# Mutations in a minibinder against 6-carboxy-5,6,7,8-tetrahydropterin synthase

The target was bacterial 6-carboxy-5,6,7,8-tetrahydropterin synthase.

Target sequence: MRYSVCKTLTFEAAHRLLKDYSGKCSNNHGHSWVVDIEVEAEQLDEKGMVVDFSELKRLKQWIDDTLDHSTILWEKDPMCDYIRNSGQRIFVTQGNPTSEVIARIIFEKAQELFANERIRVSSVVVHETCTSRAAYKK

Starting binder: GRREEFLRLAKRFGREADMSPEDRREFLETVRRYEAVLNAPMPDAKKKKKLGFLINIMIAYVILDDSPEAQRLKEAGARAAQ

In silico complex, binder last:
């Protein structure tokens, strides 16, 4: 028996796919990203919660500070140096910054922020468009 | 200033550069968004963030283009983003 909560967060970011890729997504495109984060526990805390609402704000704050209005790029993308040298917001990935990779990155950050002996992050779902989504689950 | 200089150069580049019709449409749409943000009343820190984001979308079209026009645009973009 498990209790769960889900929080929906949003941000704006551009990304492009260059590594071994020549399709339409190789152009730098901005998106409104919608993220669903699911957190679970077998037992509620003393307040009757899986996780306090105030803790979920920490992930929102990290997203606002690192991903929002950023360009998310493969580390070998030639745009990386341009953006760094102009002082603009960049987030770098080891491979193509696909929706799947972005979901894993957000999952790993949420796990760092929330997970403990009682609480685990069970999934992150990233919606790139209203009809397409990617998930990272454990 | 620097932001207005970038706008002028981006408009010219979007009209004159050799781009596919789809790329030109997307580029010029981004120029229109840049102009709207430039002219909107908002705190400068917020404006800087929004303009920098749009600059990066436009510069991606020309990042590997070594022509004088593309280099002027890239340099103007870096200045406008500061």
């Amino acid at each position: 028996m498990r209790y769960s909560v889900c929080k929906t967060l949003t941000f704006e970011a551009a990304h492009r796919l260059l590594k071994d890729y020549s399709g339409k997504c190789s152009n730098n495109h901005g998106h409104s990203w919608v993220v669903d984060i699911e957190v679970e526990a077998e037992q509620l805390d003393e307040k009757g919660m899986v996780v306090d609402f105030s803790e979920l704000k920490r992930l929102k704050q990290w997203i606002d500070d690192t991903l929002d209005h950023s360009t998310i790029l493969w580390e070998k993308d030639p745009m990386c140096d341009y953006i760094r040298n102009s002082g603009q917001r960049i987030f770098v990935t080891q491979g193509n910054p696909t929706s799947e990779v972005i979901a894993r990155i957000i999952f790993e950050k949420a796990q760092e922020l929330f997970a403990n002996e009682r609480i685990r992050v069970s999934s992150v779902v990233v919606h790139e468009t209203c009809t397409s989504r990617a998930a990272y689950k454990k | 200033g620097r932001r207005e200089e970038f706008l002028r150069l981006a408009k010219r580049f979007g009209r004159e550069a050799d781009m596919s019709p789809e790329d030109r449409r997307e580029f010029l749409e981004t120029v229109r968004r840049y102009e709207a943000v430039l002219n909107a009343p908002m705190p400068d820190a917020k404006k800087k963030k929004k303009l920098g984001f749009l600059i990066n979308i436009m510069i991606a079209y020309v990042i590997l283009d070594d022509s004088p026009e593309a280099q002027r645009l890239k340099e103007a973009g870096a200045r406008a983003a500061q």

All structures and binding changes described here were predicted by computation, not observed experimentally.

## Round 1: Glu26→Asp + Ile57→Ser + Leu64→Phe

In the starting binder, the first parent, Glu26 in helix 2 hydrogen-bonded to target His29. Ile57 in helix 3 grazed target Ala14, Asn28 and Gly30, and loop residue Leu64 rested on target Pro78. Once mutated, the binder was predicted to grip far more loosely than the parent, which was retained. No reliable bound structure emerged to show which mutation was responsible.

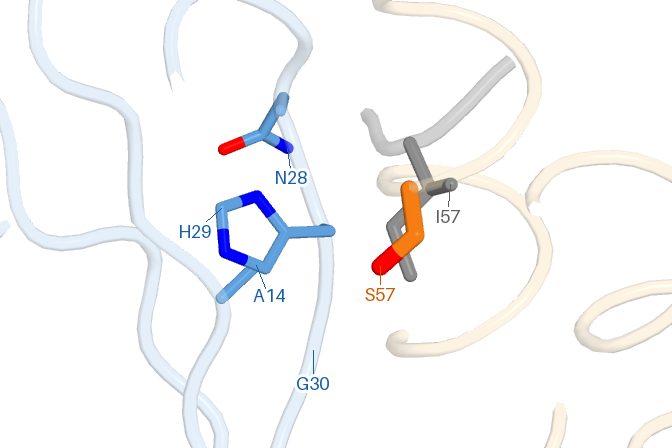
Ile57→Ser beside target Ala14, Asn28 and Gly30, with the old side chain gray, the new one orange and target residues blue. Here and below, any dashes link polar atoms that lie close in one sampled model; a bond that most other predictions lack is treated as absent in the text.

## Round 2: Lys49→His

Binder Lys49 in helix 3 formed a salt bridge with target Asp68 and lay against target His69, near the like-charged target Arg89. The variant was a far weaker predicted binder and was dropped. Its placement was uncertain, but histidine, being shorter and mostly neutral, may have lacked the reach or charge of lysine.

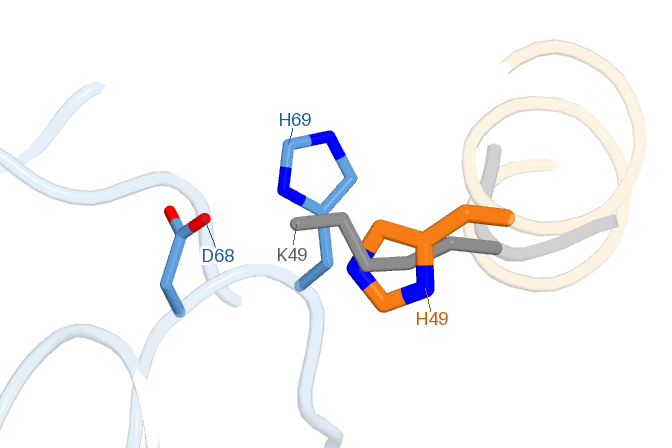
Lys49→His with target Asp68 and His69.

## Round 3: Phe53→Met + Ile57→Ala + Lys74→Leu

Binder Phe53 in helix 3 covered target Ala13, Ala14 and His69, next to the lightly engaged Ile57. Lys74 in helix 4 met target Tyr82 through packing and a backbone hydrogen bond. With these mutations, the binder ranked far below the parent in predicted binding and was discarded. No dependable contacts were available to explain the loss.

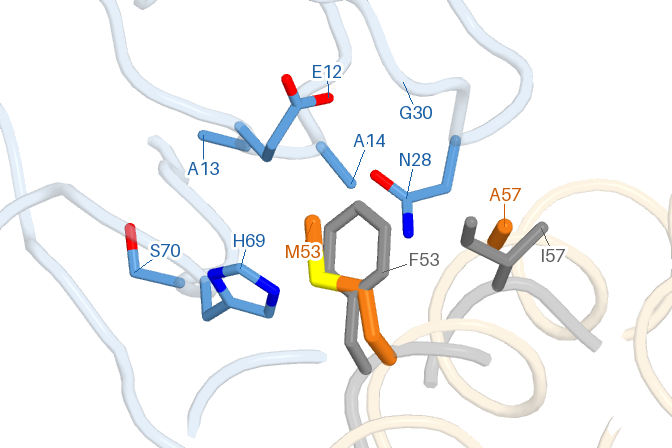
Phe53→Met + Ile57→Ala near target Ala13, Ala14, Asn28 and His69.

## Round 4: Phe53→Met

The binder's ring over target Ala13, Ala14 and His69 was now replaced on its own. The computed verdict was greatly improved binding, and the variant became the parent.

Met53 kept the same partners, while binder Asn56 gained packing against target Met79, and binder Ile57 against target Asn28. In this background, a flexible side chain may have let helix 3 settle more closely. The result also implicated Ile57→Ala, Lys74→Leu or both in the previous loss.

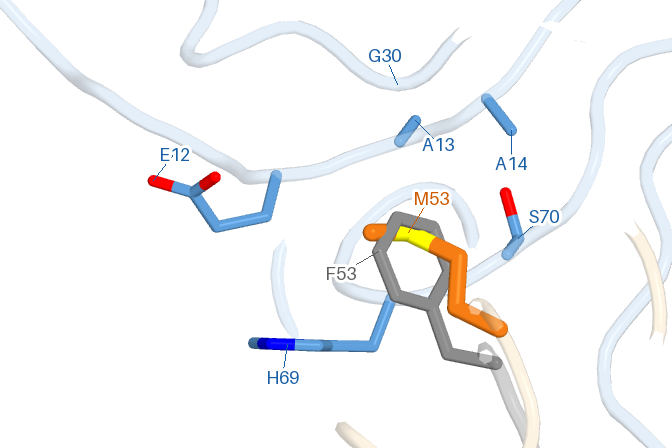
Phe53→Met with target Ala13, Ala14 and His69.

## Round 5: Gly52→Tyr + Met53→Ser + Gln82→Asn

Binder Gly52 in helix 3 and the terminal Gln82 made only glancing contact with target Gln88 and Ser86, respectively. Met53 covered the target's Ala13, Ala14 and His69 patch. Once all three were changed, the modelled interaction was severely undermined, and the parent stood. No convincing complex formed; tyrosine may have crowded the interface, or serine may have left the patch uncovered.

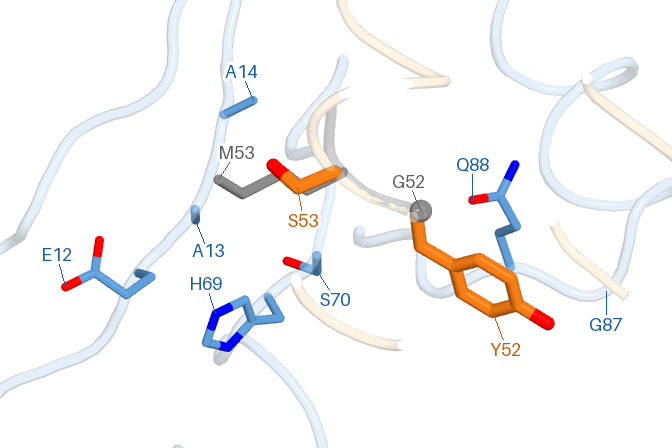
Gly52→Tyr + Met53→Ser, overlaid on the parent's pose, near target Ala13, Ala14, His69 and Gln88.

## Round 6: Ile63→Trp + Ala78→Lys + Ala81→Leu

Binder loop residue Ile63 sat against target Pro78, Met79 and Tyr82. In helix 4, Ala78 made a backbone hydrogen bond with target Tyr82, and Ala81 touched target Gln88. The mutated binder was expected to hold the target much more loosely and was set aside. It could not be placed reliably, so crowding by the larger side chains remained only a possibility.

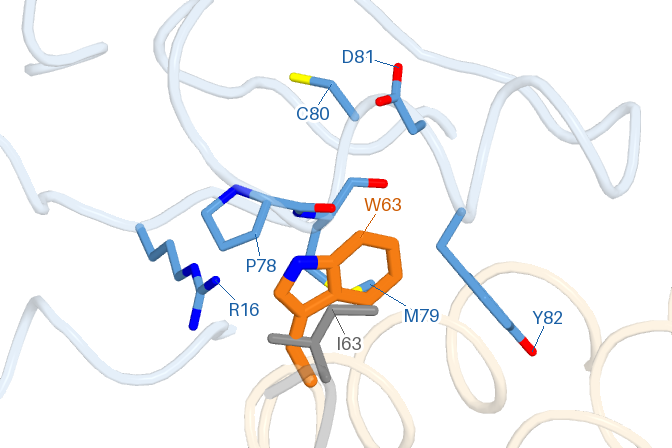
Ile63→Trp, overlaid on the parent's pose, near target Pro78, Met79 and Tyr82.

## Round 7: Ala78→Met

Binder Ala78 contributed only its backbone hydrogen bond with target Tyr82. The variant was predicted to be about as effective a binder as the parent, which was kept. Methionine preserved the bond and added packing against target Tyr82, Asn85 and Ser86. The site apparently had room for a longer side chain, although filling it brought no clear benefit here.

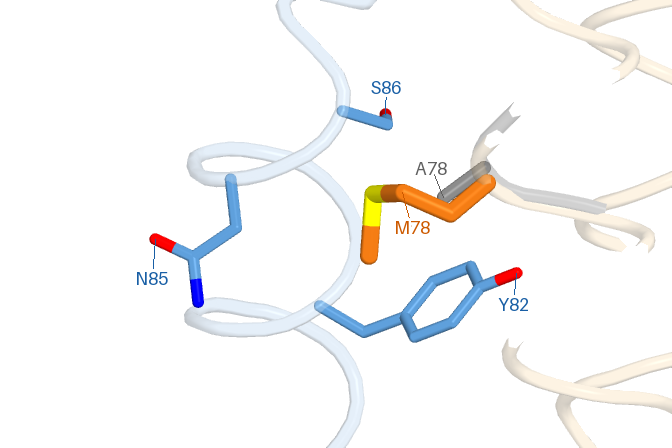
Ala78→Met with target Tyr82, Asn85 and Ser86.

## Round 8: Lys49→His + Lys50→Tyr + Ile57→Leu

Both helix 3 lysines leaned on target His69 in this parent, and binder Ile57 contacted target Ala14 and Asn28. With these mutations, the binder ranked far below the parent in predicted affinity and was not kept. No trustworthy structure resulted, but Lys49→His, already harmful alone, was a plausible contributor.

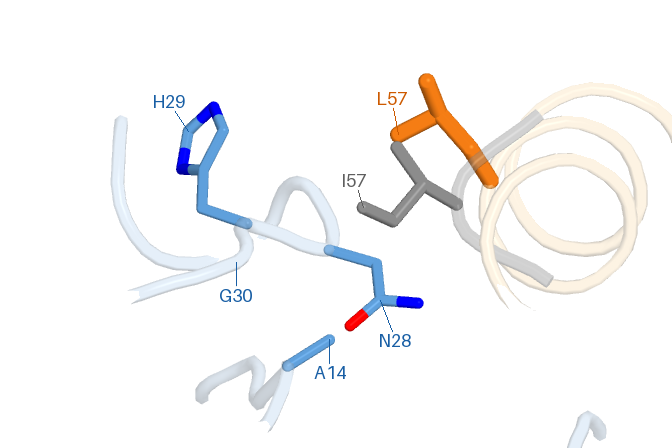
Ile57→Leu, overlaid on the parent's pose, near target Ala14, Asn28 and Gly30.

## Round 9: Met53→Tyr + Asn56→Gln + Ala78→Phe

Binder Asn56 in helix 3 touched target Met79 and Ile83, hydrogen-bonded to target Gln88 and made a backbone hydrogen bond with target Asn28. Met53 covered the target's alanine patch, and Ala78 bonded to target Tyr82. The computed verdict was reduced binding, leaving the parent in place.

Tyr53 gained a hydrogen bond to the backbone of target Ala14, and Phe78 reached target Asn85 and Ser86. Gln56 lay against target Tyr82, Ile83 and Gln88 without asparagine's hydrogen bonds. Binder Ile57 and Lys74 also lost packing against target Asn28 and Tyr82, respectively. Together, these losses may have outweighed the gains.

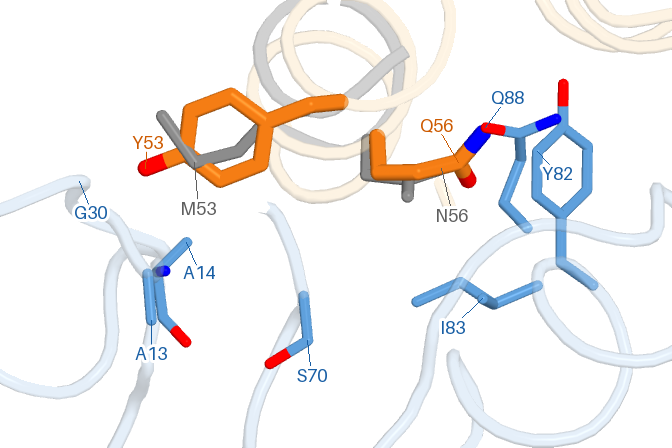
Met53→Tyr + Asn56→Gln near target Ala13, Ala14, Tyr82, Ile83 and Gln88.

## Round 10: Lys50→Glu + Asn56→Met + Ile63→Phe

Binder Lys50 rested on target His69, Asn56 held a polar amide beside target Met79 and Ile83, and Ile63 contacted target Pro78, Met79 and Tyr82. Once these were mutated, the predicted interaction was strengthened, and the variant became the parent.

Glu50 hydrogen-bonded to target His69, Met56 nestled against target Tyr82, Ile83 and Gln88, and Phe63 kept isoleucine's partners. Binder Ala81 and Gln82 gained hydrogen bonds to target Gln88 and Asn85, while binder Asp23 and Glu26 lost theirs to target Asn27 and His29. Better nonpolar coverage around target Tyr82 plausibly helped, although no mutation was isolated.

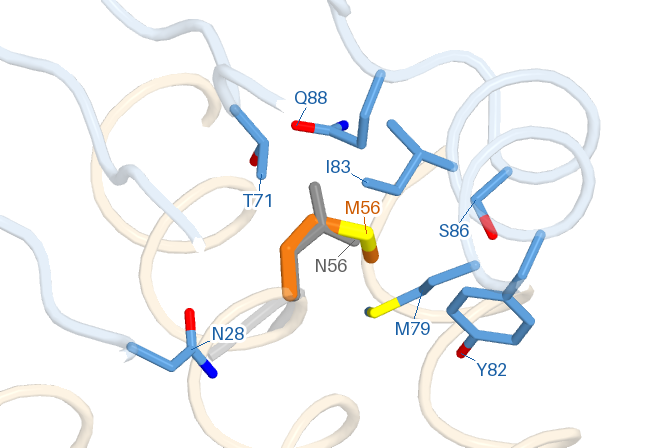
Asn56→Met with target Met79, Tyr82, Ile83 and Gln88.

## Round 11: Lys74→Arg

Binder Lys74 linked helix 4 to target Tyr82 through a backbone hydrogen bond. With arginine there, the binder was predicted to grip far more loosely, so lysine stayed. The binder adopted a different pose, in which Arg74 had no lasting target contact. Since charge was conserved, the bulkier guanidinium group may have been responsible, though the contacts did not show how.

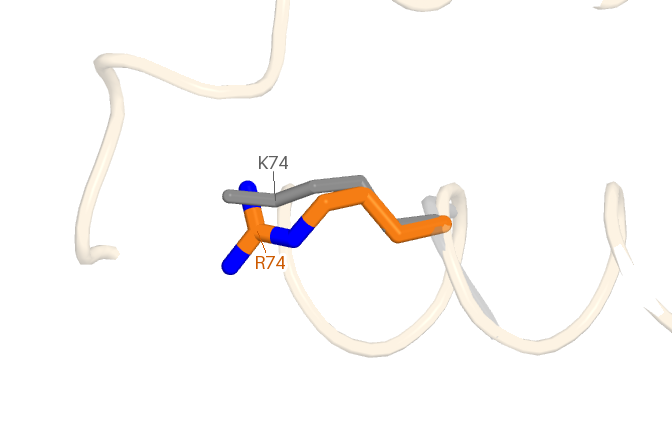
Lys74→Arg, with the parent overlaid on the variant's pose and no target residue near enough to draw.

## Round 12: Met53→Glu + Met56→Gln + Phe63→Ile

Binder Met53 now lay on target Glu12 and Ala13, while Met56 and Phe63 both contacted target Tyr82 and its neighbours. The variant was a far weaker predicted binder and was rejected. Its bound geometry was unresolved, but Glu53 may have repelled target Glu12, and the other mutations reduced the nonpolar surface available for packing.

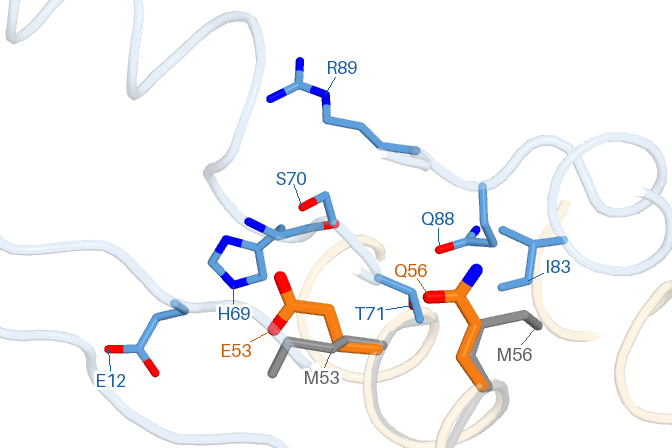
Met53→Glu + Met56→Gln, overlaid on the parent's pose, near target Glu12, His69, Ile83 and Gln88.

## Round 13: Arg33→Asn + Ala60→Arg + Ala78→Met

Binder Arg33 in helix 2 skimmed target Gly30, and Ala78 engaged target Tyr82. Ala60 in helix 3 fitted against target Asn28 and Met79, with a backbone hydrogen bond to target Arg16. The mutated binder ranked far below the parent in modelled binding and was dropped.

No reliable arrangement was found. Because Ala78→Met had been tolerated earlier, suspicion fell on the other mutations, particularly Ala60→Arg, which put a long cation into a small site near target Arg16.

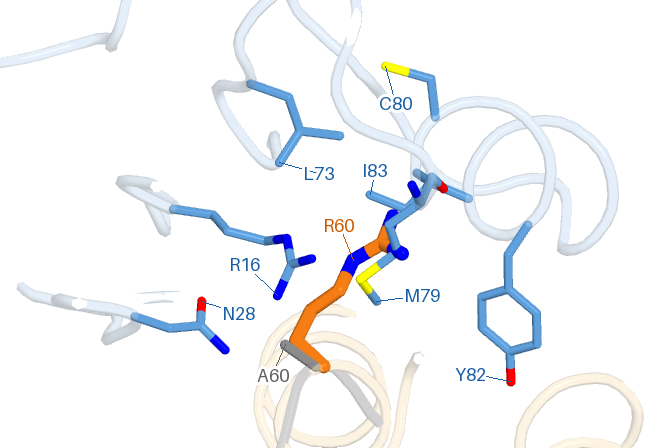
Ala60→Arg, overlaid on the parent's pose, near target Arg16, Asn28 and Met79.

## Round 14: Arg33→Glu + Met56→Gln + Ala81→Asn

Binder Arg33 scarcely reached target Gly30, Met56 contacted target Tyr82, Ile83 and Gln88, and Ala81 also met target Gln88. The computed verdict was sharply reduced binding, and the parent was retained.

Glu33 made no stable contact, and Asn81 hydrogen-bonded to target Gln88. Gln56 bonded to target Thr71 but left target Tyr82, which also lost packing from binder Ala78. Binder Gln82 lost its bond to target Asn85. The new polar contacts apparently did not compensate.

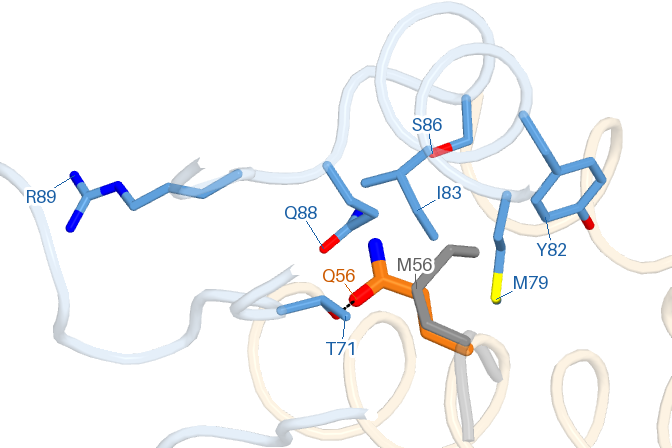
Met56→Gln with target Thr71, Tyr82, Ile83 and Gln88.

## Round 15: Glu50→Lys

Binder Glu50 both touched and hydrogen-bonded to target His69. Once lysine was restored, the predicted interaction was essentially preserved, and the parent kept Glu50. Lys50 only brushed target His69, but binder Asp23 and Glu26 regained their bonds to target Asn27 and His29, perhaps an even exchange. This suggested that the round 10 gain came mainly from Met56, Phe63 or both.

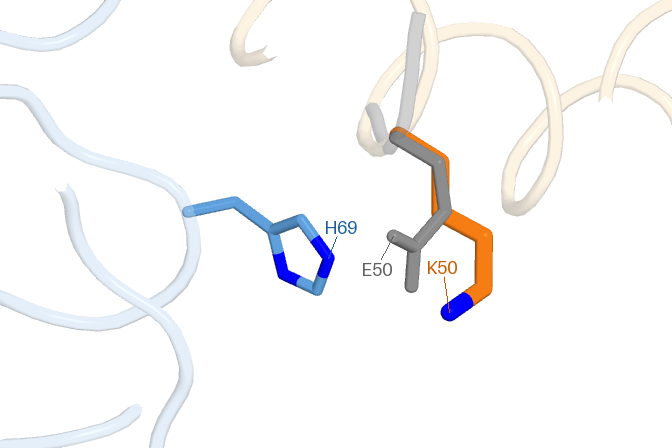
Glu50→Lys with target His69.

## Round 16: Thr30→Ser + Met53→Phe + Ala78→Met

Binder Thr30 in helix 2 had no persistent target contact, Met53 lay on target Glu12 and Ala13, and Ala78 engaged target Tyr82. Once mutated, the binder was predicted to grip more tightly than the parent, and all three mutations were kept.

Ser30 remained unengaged, Phe53 spanned target Glu12, Ala13, Ala14 and His69, and Met78 extended to target Asn85 and Ser86. Broader packing may explain the gain, but no single mutation could be credited. Given round 4, the preference at position 53 may have depended on the surrounding sequence.

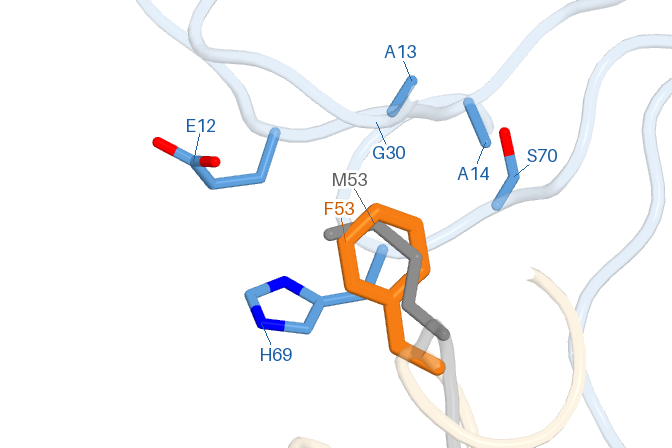
Met53→Phe with target Glu12, Ala13, Ala14 and His69.

## Combined mutations: Thr30→Ser + Lys50→Glu + Asn56→Met + Ile63→Phe + Ala78→Met

The round 16 variant was the best overall, with a confidently modelled interface and far better predicted binding than the start.

Final binder: GRREEFLRLAKRFGREADMSPEDRREFLESVRRYEAVLNAPMPDAKKKKELGFLIMIMIAYVFLDDSPEAQRLKEAGMRAAQ

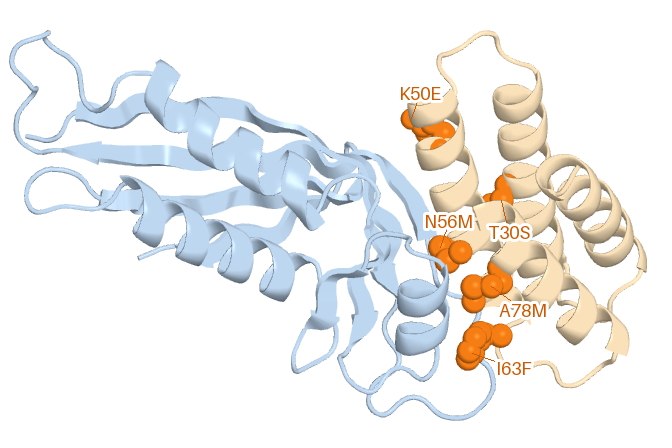
The whole final complex, with the target pale blue, the binder pale orange and side chains that differ from the start as orange spheres.

The predictions favored nonpolar coverage of two target surfaces. Around target Ala13, Ala14 and His69, binder position 53 suited phenylalanine or methionine. Around target Met79, Tyr82 and Ile83, the favored set was binder Met56, Ile59, a small Ala60 and Phe63, with Met78 reaching target Asn85 and Ser86.

They also favored keeping binder Lys49 and Lys74, where histidine and arginine, respectively, were each very costly alone. Binder Glu26, Ala81 and Gln82 supplied further hydrogen bonds, and position 50 accepted either glutamate or lysine.

The predictions disfavored designs with serine, glutamate or tyrosine at binder position 53, glutamine at 56, a replacement for Ile57, or a bulky residue at 52 or 60. These were tested only alongside other mutations, so the case for avoiding each was less certain.